# Reading an antibody interface on a lysine-rich helical target

## How the starting design sits

Our target is the Group-specific protein from *Jeotgalibacillus salarius*, possibly one domain of it. The binder is an antibody Fv, a VH paired with a VL, and residues are numbered sequentially along each chain. Everything you will hear, poses and outcomes alike, was computed from modeled structures; nobody has yet tested any of it at the bench.

Target sequence: MVEVKLNQEYIESEFKKELSKRLDQLEGQTLFWDMNELLRQTCMSVNFLKEHFLYEKDFPKYRVGKKWVFPAKEVSEYLLERIKQYPYE

Starting design: VH: EVQLVESGGGLVQPGGSLRLSCAASGFTEPIEDLHWVRQAPGQGLEWVAYIDPEFDFTSYADSVKGRFTISADTSKNTAYLQMNSLRAEDTAVYYCARYNEDIGYRDAGGALAYWGQGTLVTVSS VL: DIQMTQSPSSLSASVGDRVTITCRASQSISKRLAWYQQKPGKAPKLLIYSTSNLQSGVPSRFSGSRSGTDFTLTISSLQPEDFATYYCQQYDYDTDRLTFGQGTKVEIK

Start with the VH. D33 and D52 both form salt bridges with the target's K50, and Y50 hydrogen-bonds to the same lysine. Further along CDR-H2, D56 pairs with target K67. Between these charges sit two aromatics: F55 packs against M35, K50, L54, Y55, W68 and F70 of the target, while F57 covers L39 and V46. In CDR-H3, Y105 rests on N47 and K50, and R106 reaches E51 and E56.

The VL contributes mostly CDR-L3. Y91 packs on target N47, Y93 spans S45, F48 and E51, and D96 hydrogen-bonds around V46 and N47. So the target offers lysines, a greasy helical surface, and a polar edge near N47. This design is our first incumbent.

## The CDR-H2 aromatics and their neighbors

Round one brings two VH mutations, F55Y and R106V. Together they are predicted to impair binding, so the incumbent stays. F55 was the broadest hydrophobic contact, and R106 held E51 and E56 through its charge. Valine cannot form those salt bridges, which may contribute to the loss. The model settles on no reliable pose for the variant, though, so its new contacts cannot be read.

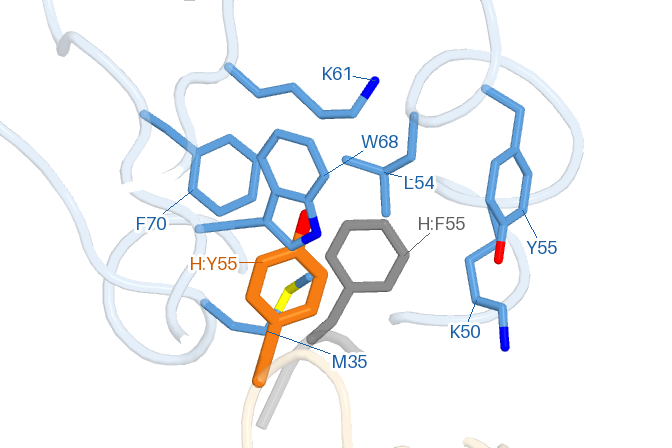
The VH mutation F55Y, old side chain in gray and new one in orange, laid onto the earlier pose beside target residues M35, K50, L54, Y55, K61, W68 and F70 in blue. Here and below, any dashes link polar atoms that lie close in one sampled model; the description keeps to bonds found in a majority of the models.

Round two pairs VH D56K with VL Y93P. By the model, this version is far less likely to bind, and the incumbent holds. D56 had been facing target K67, so a lysine there sets positive against positive, a likely source of trouble. Y93 had been touching S45, F48 and E51, and proline has no ring or hydroxyl to replace it. Again the pose is uncertain, and the two effects cannot be separated.

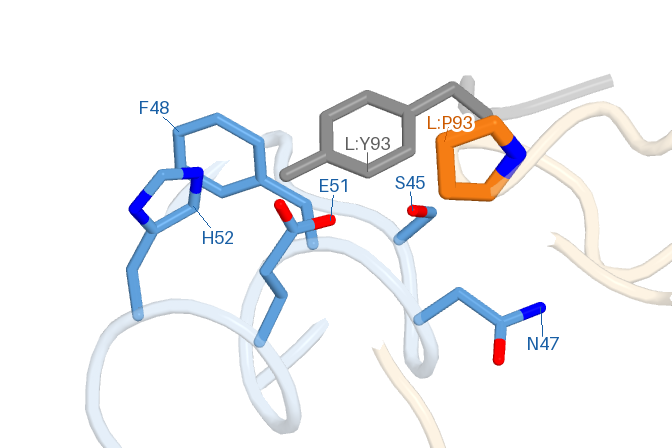
The VL mutation Y93P laid onto the earlier pose, with target residues S45, N47, F48, E51 and H52.

Round three makes four mutations: E54L, F57I and R106Y in VH, and Y93F in VL. The set scores far below the incumbent, which is kept. Before the change, E54 only grazed Y55, R63 and W68 of the target, F57 covered L39 and V46, R106 paired with E56, and Y93 hydrogen-bonded to E51. Phenylalanine lacks the hydroxyl for that last bond, which may cost something. With four changes and no dependable pose, we can't say which matters most.

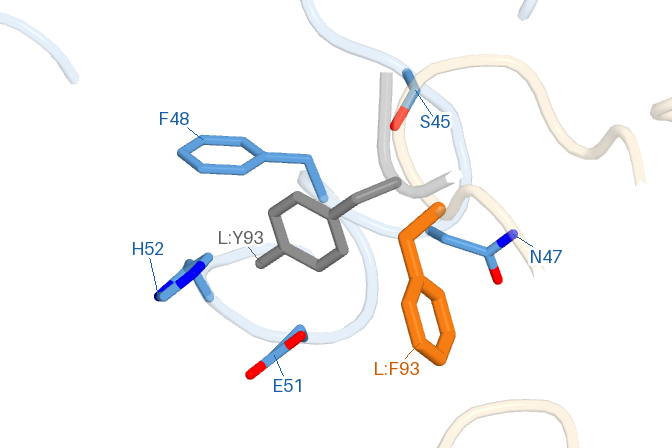
The VL mutation Y93F laid onto the earlier pose, with target residues S45, N47, F48, E51 and H52.

Round four stays in VH with F55W, F57Y, Y105L and R106S. The combination is expected to enhance affinity, and it becomes the new incumbent. W55 keeps every contact F55 had, then adds packing on target K61 and a hydrogen bond to Y55. Y57 still covers L39 and V46 and now reaches M35. L105 keeps N47 but lets go of K50, and S106 gives up the salt bridge to E56 while hydrogen-bonding to E51. Tryptophan's larger aromatic surface plausibly helps, but the four arrived together, so none earns the credit alone.

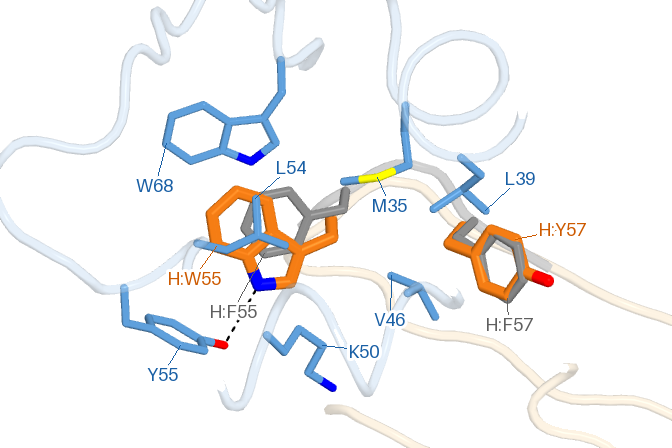
The VH mutations F55W and F57Y with target residues M35, L39, V46, K50, L54, Y55 and W68.

## The acids facing the lysines, and the center of the paratope

Round five changes two VH acids, D52Y and D56T. The pair is predicted to impair binding severely, and the incumbent remains. D52 held a salt bridge with target K50, and D56 packed on K67. Both mutations strip negative charge from a stretch facing lysines, which is the likeliest reason. The new pose is too uncertain to show what replaced those contacts.

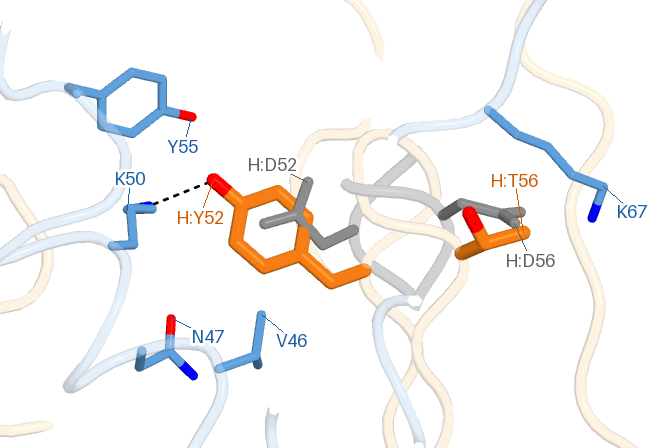
The VH mutations D56T and D52Y with target residues V46, N47, K50, Y55 and K67.

Round six combines VH Y50T, Y57R and L105V with VL D96S. It scores below the incumbent, which stands. R57 keeps the packing on M35, L39 and V46 and even adds a hydrogen bond to target N36. Elsewhere contacts thin out: T50 and V105 hold nothing steadily, S96 keeps only one hydrogen bond, to N47, and D33 loses its salt bridge with K50. Smaller side chains at 50 and 105 probably fall short of the surface, though the bundle hides their individual shares.

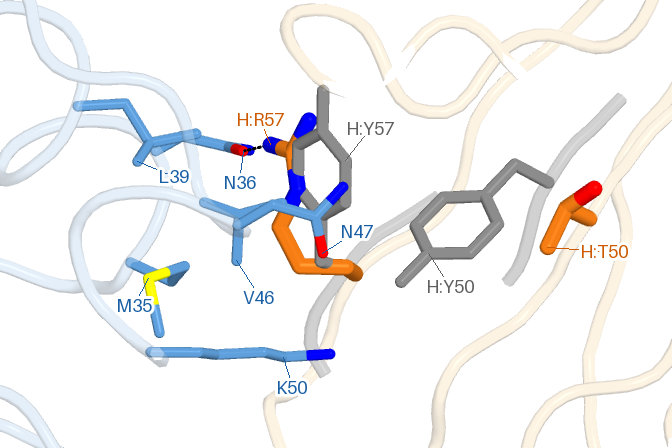
The VH mutations Y57R and Y50T with target residues M35, N36, L39, V46, N47 and K50.

Round seven takes VH E54R, W55L and Y57W along with VL D96L. The model makes this far less likely to bind, and the incumbent carries on. W55 had been spread over seven target residues, from M35 to F70, and E54 had bridged Y55 and W68. Leucine gives up the aromatic ring at the center of that patch, a reasonable suspect. No trustworthy pose emerges, so the suspicion stays just that.

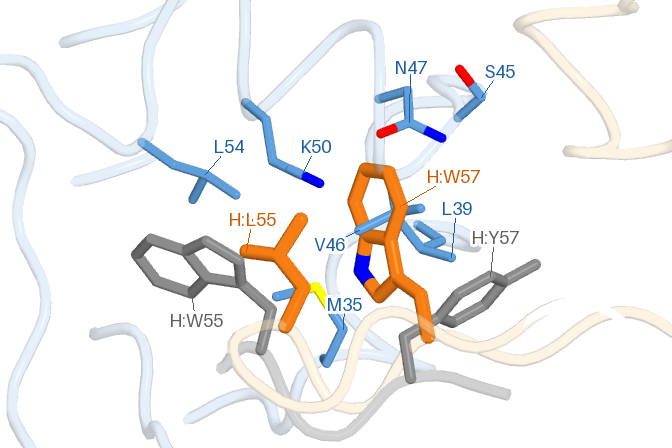
The VH mutations W55L and Y57W laid onto the earlier pose, with target residues M35, L39, S45, V46, N47, K50 and L54.

Round eight is all VH: P53N, E54D, W55F and Y57F. This set is expected to reduce affinity, so nothing is carried forward. D54 gains a salt bridge with target R63 but loses its contacts with Y55. F55 sheds K61, F70 and the hydrogen bond to Y55, while F57 drops M35. Position 53 has no steady contact either way. The smaller ring at 55 likely buries less surface, and the new salt bridge doesn't make up the difference.

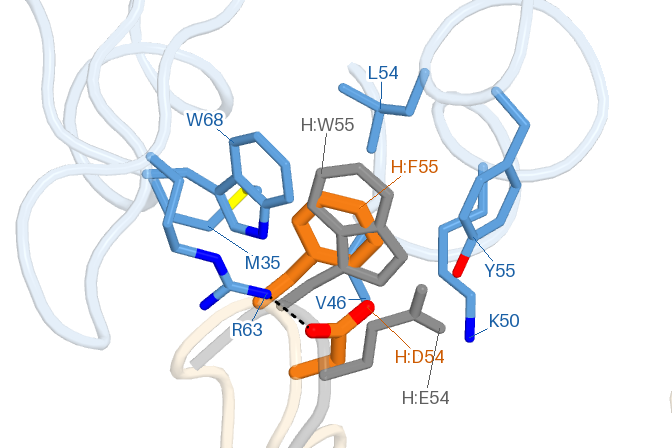
The VH mutations W55F and E54D with target residues M35, V46, K50, L54, Y55, R63 and W68.

## The polar edge at VL 96, and CDR-H2 again

Round nine is a single VL mutation, D96T. It is predicted to improve binding, and T96 joins the incumbent. Now the puzzle: D96 had hydrogen-bonded to S45, V46 and N47 of the target, whereas T96 merely brushes V46 and N47. Y93 picks up backbone hydrogen bonds with N47, and L105 touches K50, but Y57 and S106 lose contacts. The contact list doesn't explain the gain.

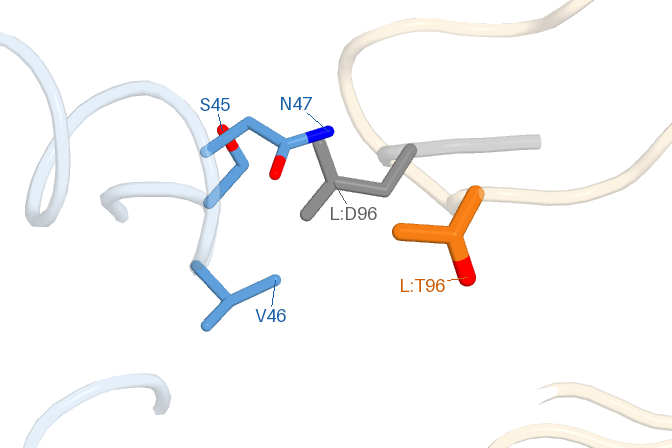
The VL mutation D96T with target residues S45, V46 and N47.

Round ten returns to VH with E54D and W55F. The pair scores far below the incumbent, which is retained. D54 keeps all of E54's contacts, with target Y55 and W68. F55, by contrast, loses M35 and the hydrogen bond to Y55. Phenylalanine has no polar group to make that bond, so position 55 looks the likelier weak point, though D56 also lets go of the W68 backbone.

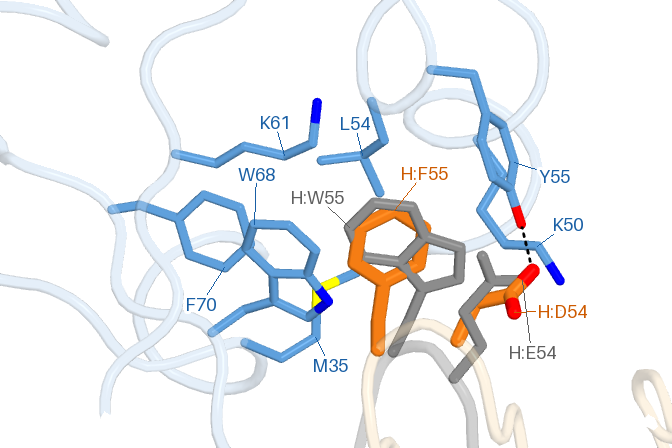
The VH mutations W55F and E54D with target residues M35, K50, L54, Y55, K61, W68 and F70.

Round eleven tests VH L105P by itself. It is predicted to impair binding, and L105 stays. Leucine had been packing on target N47, K50 and E51; proline holds none of them steadily. Its compact ring probably offers less reach than leucine's flexible chain.

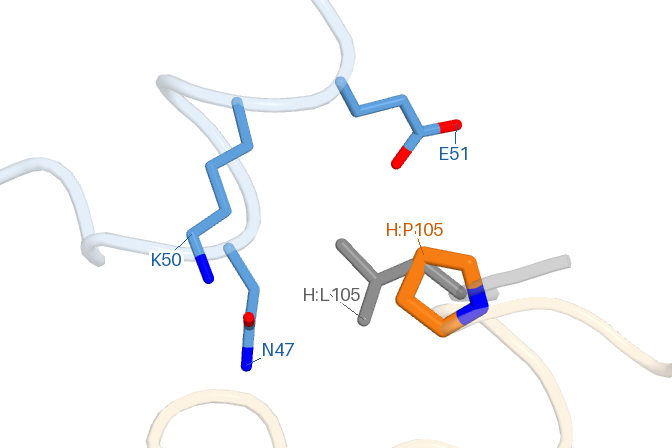
The VH mutation L105P with target residues N47, K50 and E51.

Round twelve couples VH D56Y with VL D94S. By the model the result is less likely to bind, and the incumbent survives. Y56 packs on target K67 but loses the hydrogen bond D56 made to the backbone of W68. S94 only skims S45, where D94 had hydrogen-bonded. Losing two negative charges near a basic target may hurt, but the round can't divide the blame.

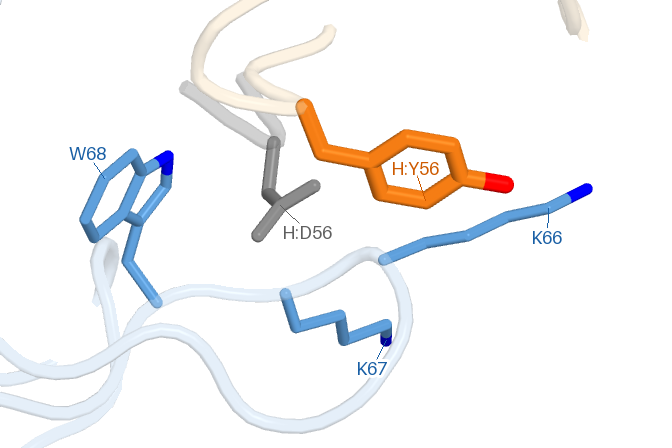
The VH mutation D56Y with target residues K66, K67 and W68.

## CDR-H1, CDR-L1, and back to the rim

Round thirteen moves to the first loops, with VH E32K and VL R32Y. It is expected to enhance affinity, and both mutations enter the incumbent. Neither position touches the target steadily, before or after. Elsewhere D56 gains a salt bridge with target R63 and Y91 a hydrogen bond to N47, while L105, Y93 and D94 each lose a contact. Any benefit is indirect, and the contacts don't show how it arises.

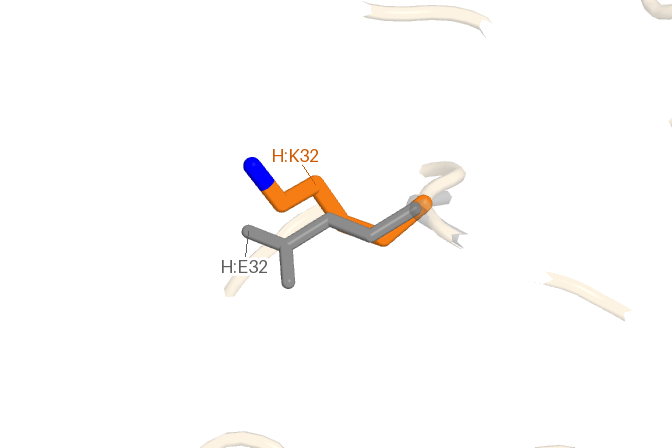
The VH mutation E32K, with no target residue close enough to be drawn.

Round fourteen makes VH D33E and P53D. The pair scores above the incumbent and replaces it. E33 keeps the salt bridge with target K50, as an acid one carbon longer well might. D53 has no steady contact, and D56 trades its R63 salt bridge for packing on K67. The gain belongs to the pair; the contacts don't say which half delivers it.

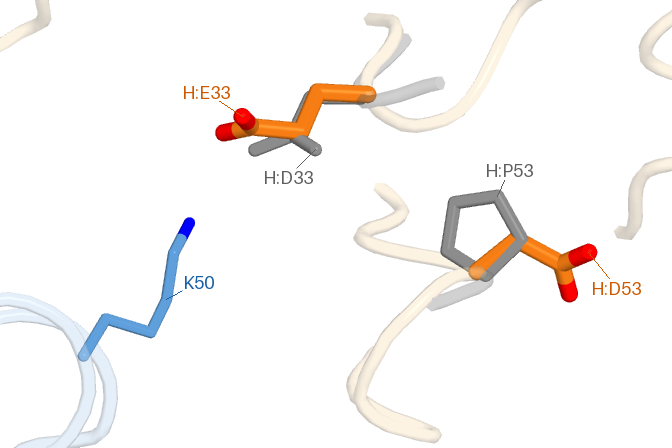
The VH mutations D33E and P53D with target residue K50.

Round fifteen joins VH Y57T to VL D94Q. It is predicted to impair binding, so the incumbent is unchanged. T57 touches M35 and V46 but loses L39, and Q94 grazes S45 much as D94 did. Threonine has no aromatic ring to spread over this greasy patch, the likeliest reason for the drop.

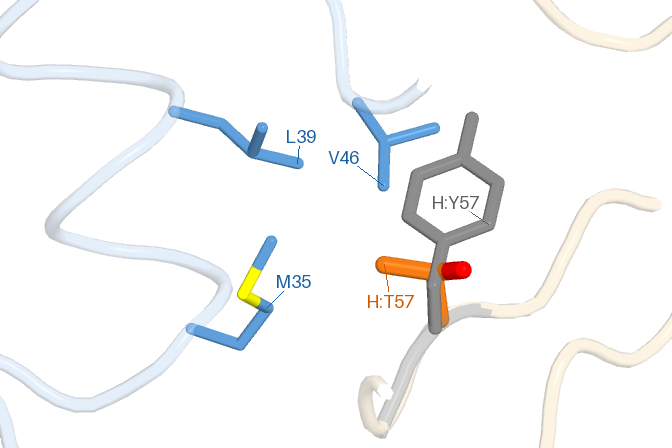
The VH mutation Y57T with target residues M35, L39 and V46.

Round sixteen isolates VL Y93R. It scores level with the incumbent, which is kept. R93 gives up packing on target F48 and the hydrogen bonds to the backbone of N47 and F48, but forms a salt bridge with E51. Opposite charges there plausibly offset the lost aromatic contact.

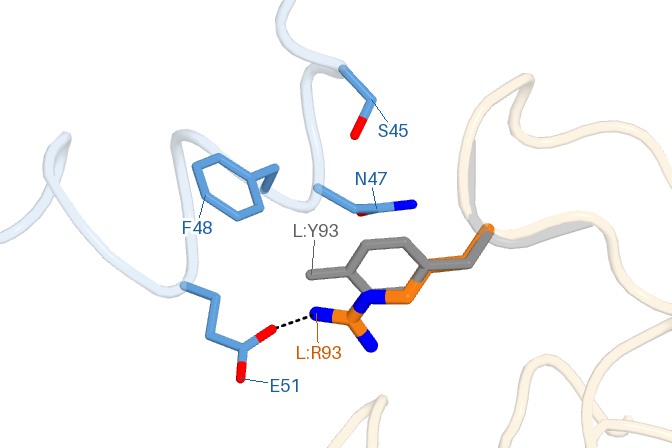
The VL mutation Y93R with target residues S45, N47, F48 and E51.

Round seventeen keeps that VL Y93R and adds VH D52S. Together they are expected to reduce affinity, and the incumbent stands. R93 makes the same contacts as before, but S52 has lost the salt bridge with target K50. Since Y93R alone made no real difference, the missing charge at 52 is the natural suspect.

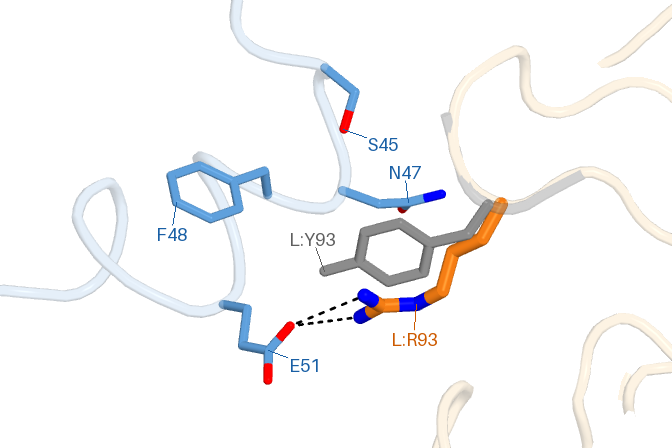
The VL mutation Y93R, from the round that also carries VH D52S, with target residues S45, N47, F48 and E51.

## The design that stands at the end

The best design is the incumbent from round fourteen, and it is predicted to bind far better than the start. It carries E32K, D33E, P53D, F55W, F57Y, Y105L and R106S in VH, with R32Y and D96T in VL.

Final design: VH: EVQLVESGGGLVQPGGSLRLSCAASGFTEPIKELHWVRQAPGQGLEWVAYIDDEWDYTSYADSVKGRFTISADTSKNTAYLQMNSLRAEDTAVYYCARYNEDIGLSDAGGALAYWGQGTLVTVSS VL: DIQMTQSPSSLSASVGDRVTITCRASQSISKYLAWYQQKPGKAPKLLIYSTSNLQSGVPSRFSGSRSGTDFTLTISSLQPEDFATYYCQQYDYDTTRLTFGQGTKVEIK

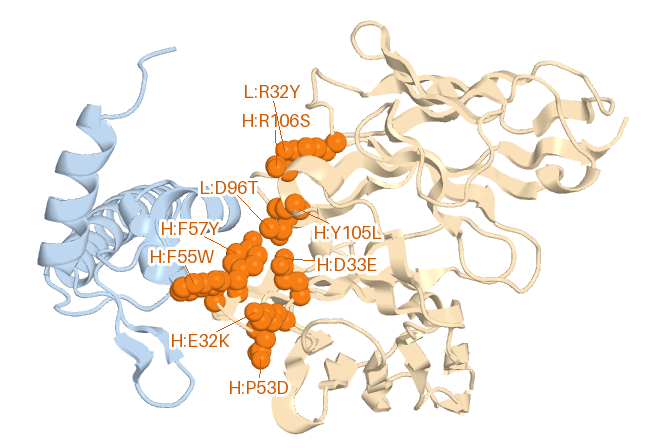
The whole final complex, with the target in pale blue, the binder in pale orange, and the side chains that differ from the start as orange spheres.

## What this target wants from a binder

The predictions favor acids in VH facing the target's basic residues. Position 33 accepts aspartate or glutamate opposite K50. D52 is best left alone: serine and tyrosine both fared worse, and serine gives the clearer evidence. At 56, lysine, threonine and tyrosine all lost, though always in company, so aspartate remains the safer choice.

At VH 55 the model favors tryptophan, broad enough to cover the patch from M35 to W68 and able to hydrogen-bond to Y55. Phenylalanine and leucine lost ground in sets that replaced it. Its neighbor E54 is worth keeping too, although no round tested it alone. Tyrosine suits 57, over L39 and V46; the alternatives lost only in combinations, so that preference is tentative.

At the N47 side, VH 105 favors leucine over proline, a clean single comparison. VL 96 favors threonine over aspartate, equally clean but unexplained by contacts. VL 93 tolerates tyrosine or arginine, each with its own way of meeting E51.

What to avoid, then, is removing negative charge opposite K50 and K67, or shrinking the aromatic at the center of CDR-H2. And keep some humility about residues that never touch the target: the changes at position 32 of both chains came with a predicted gain that the interface alone cannot explain.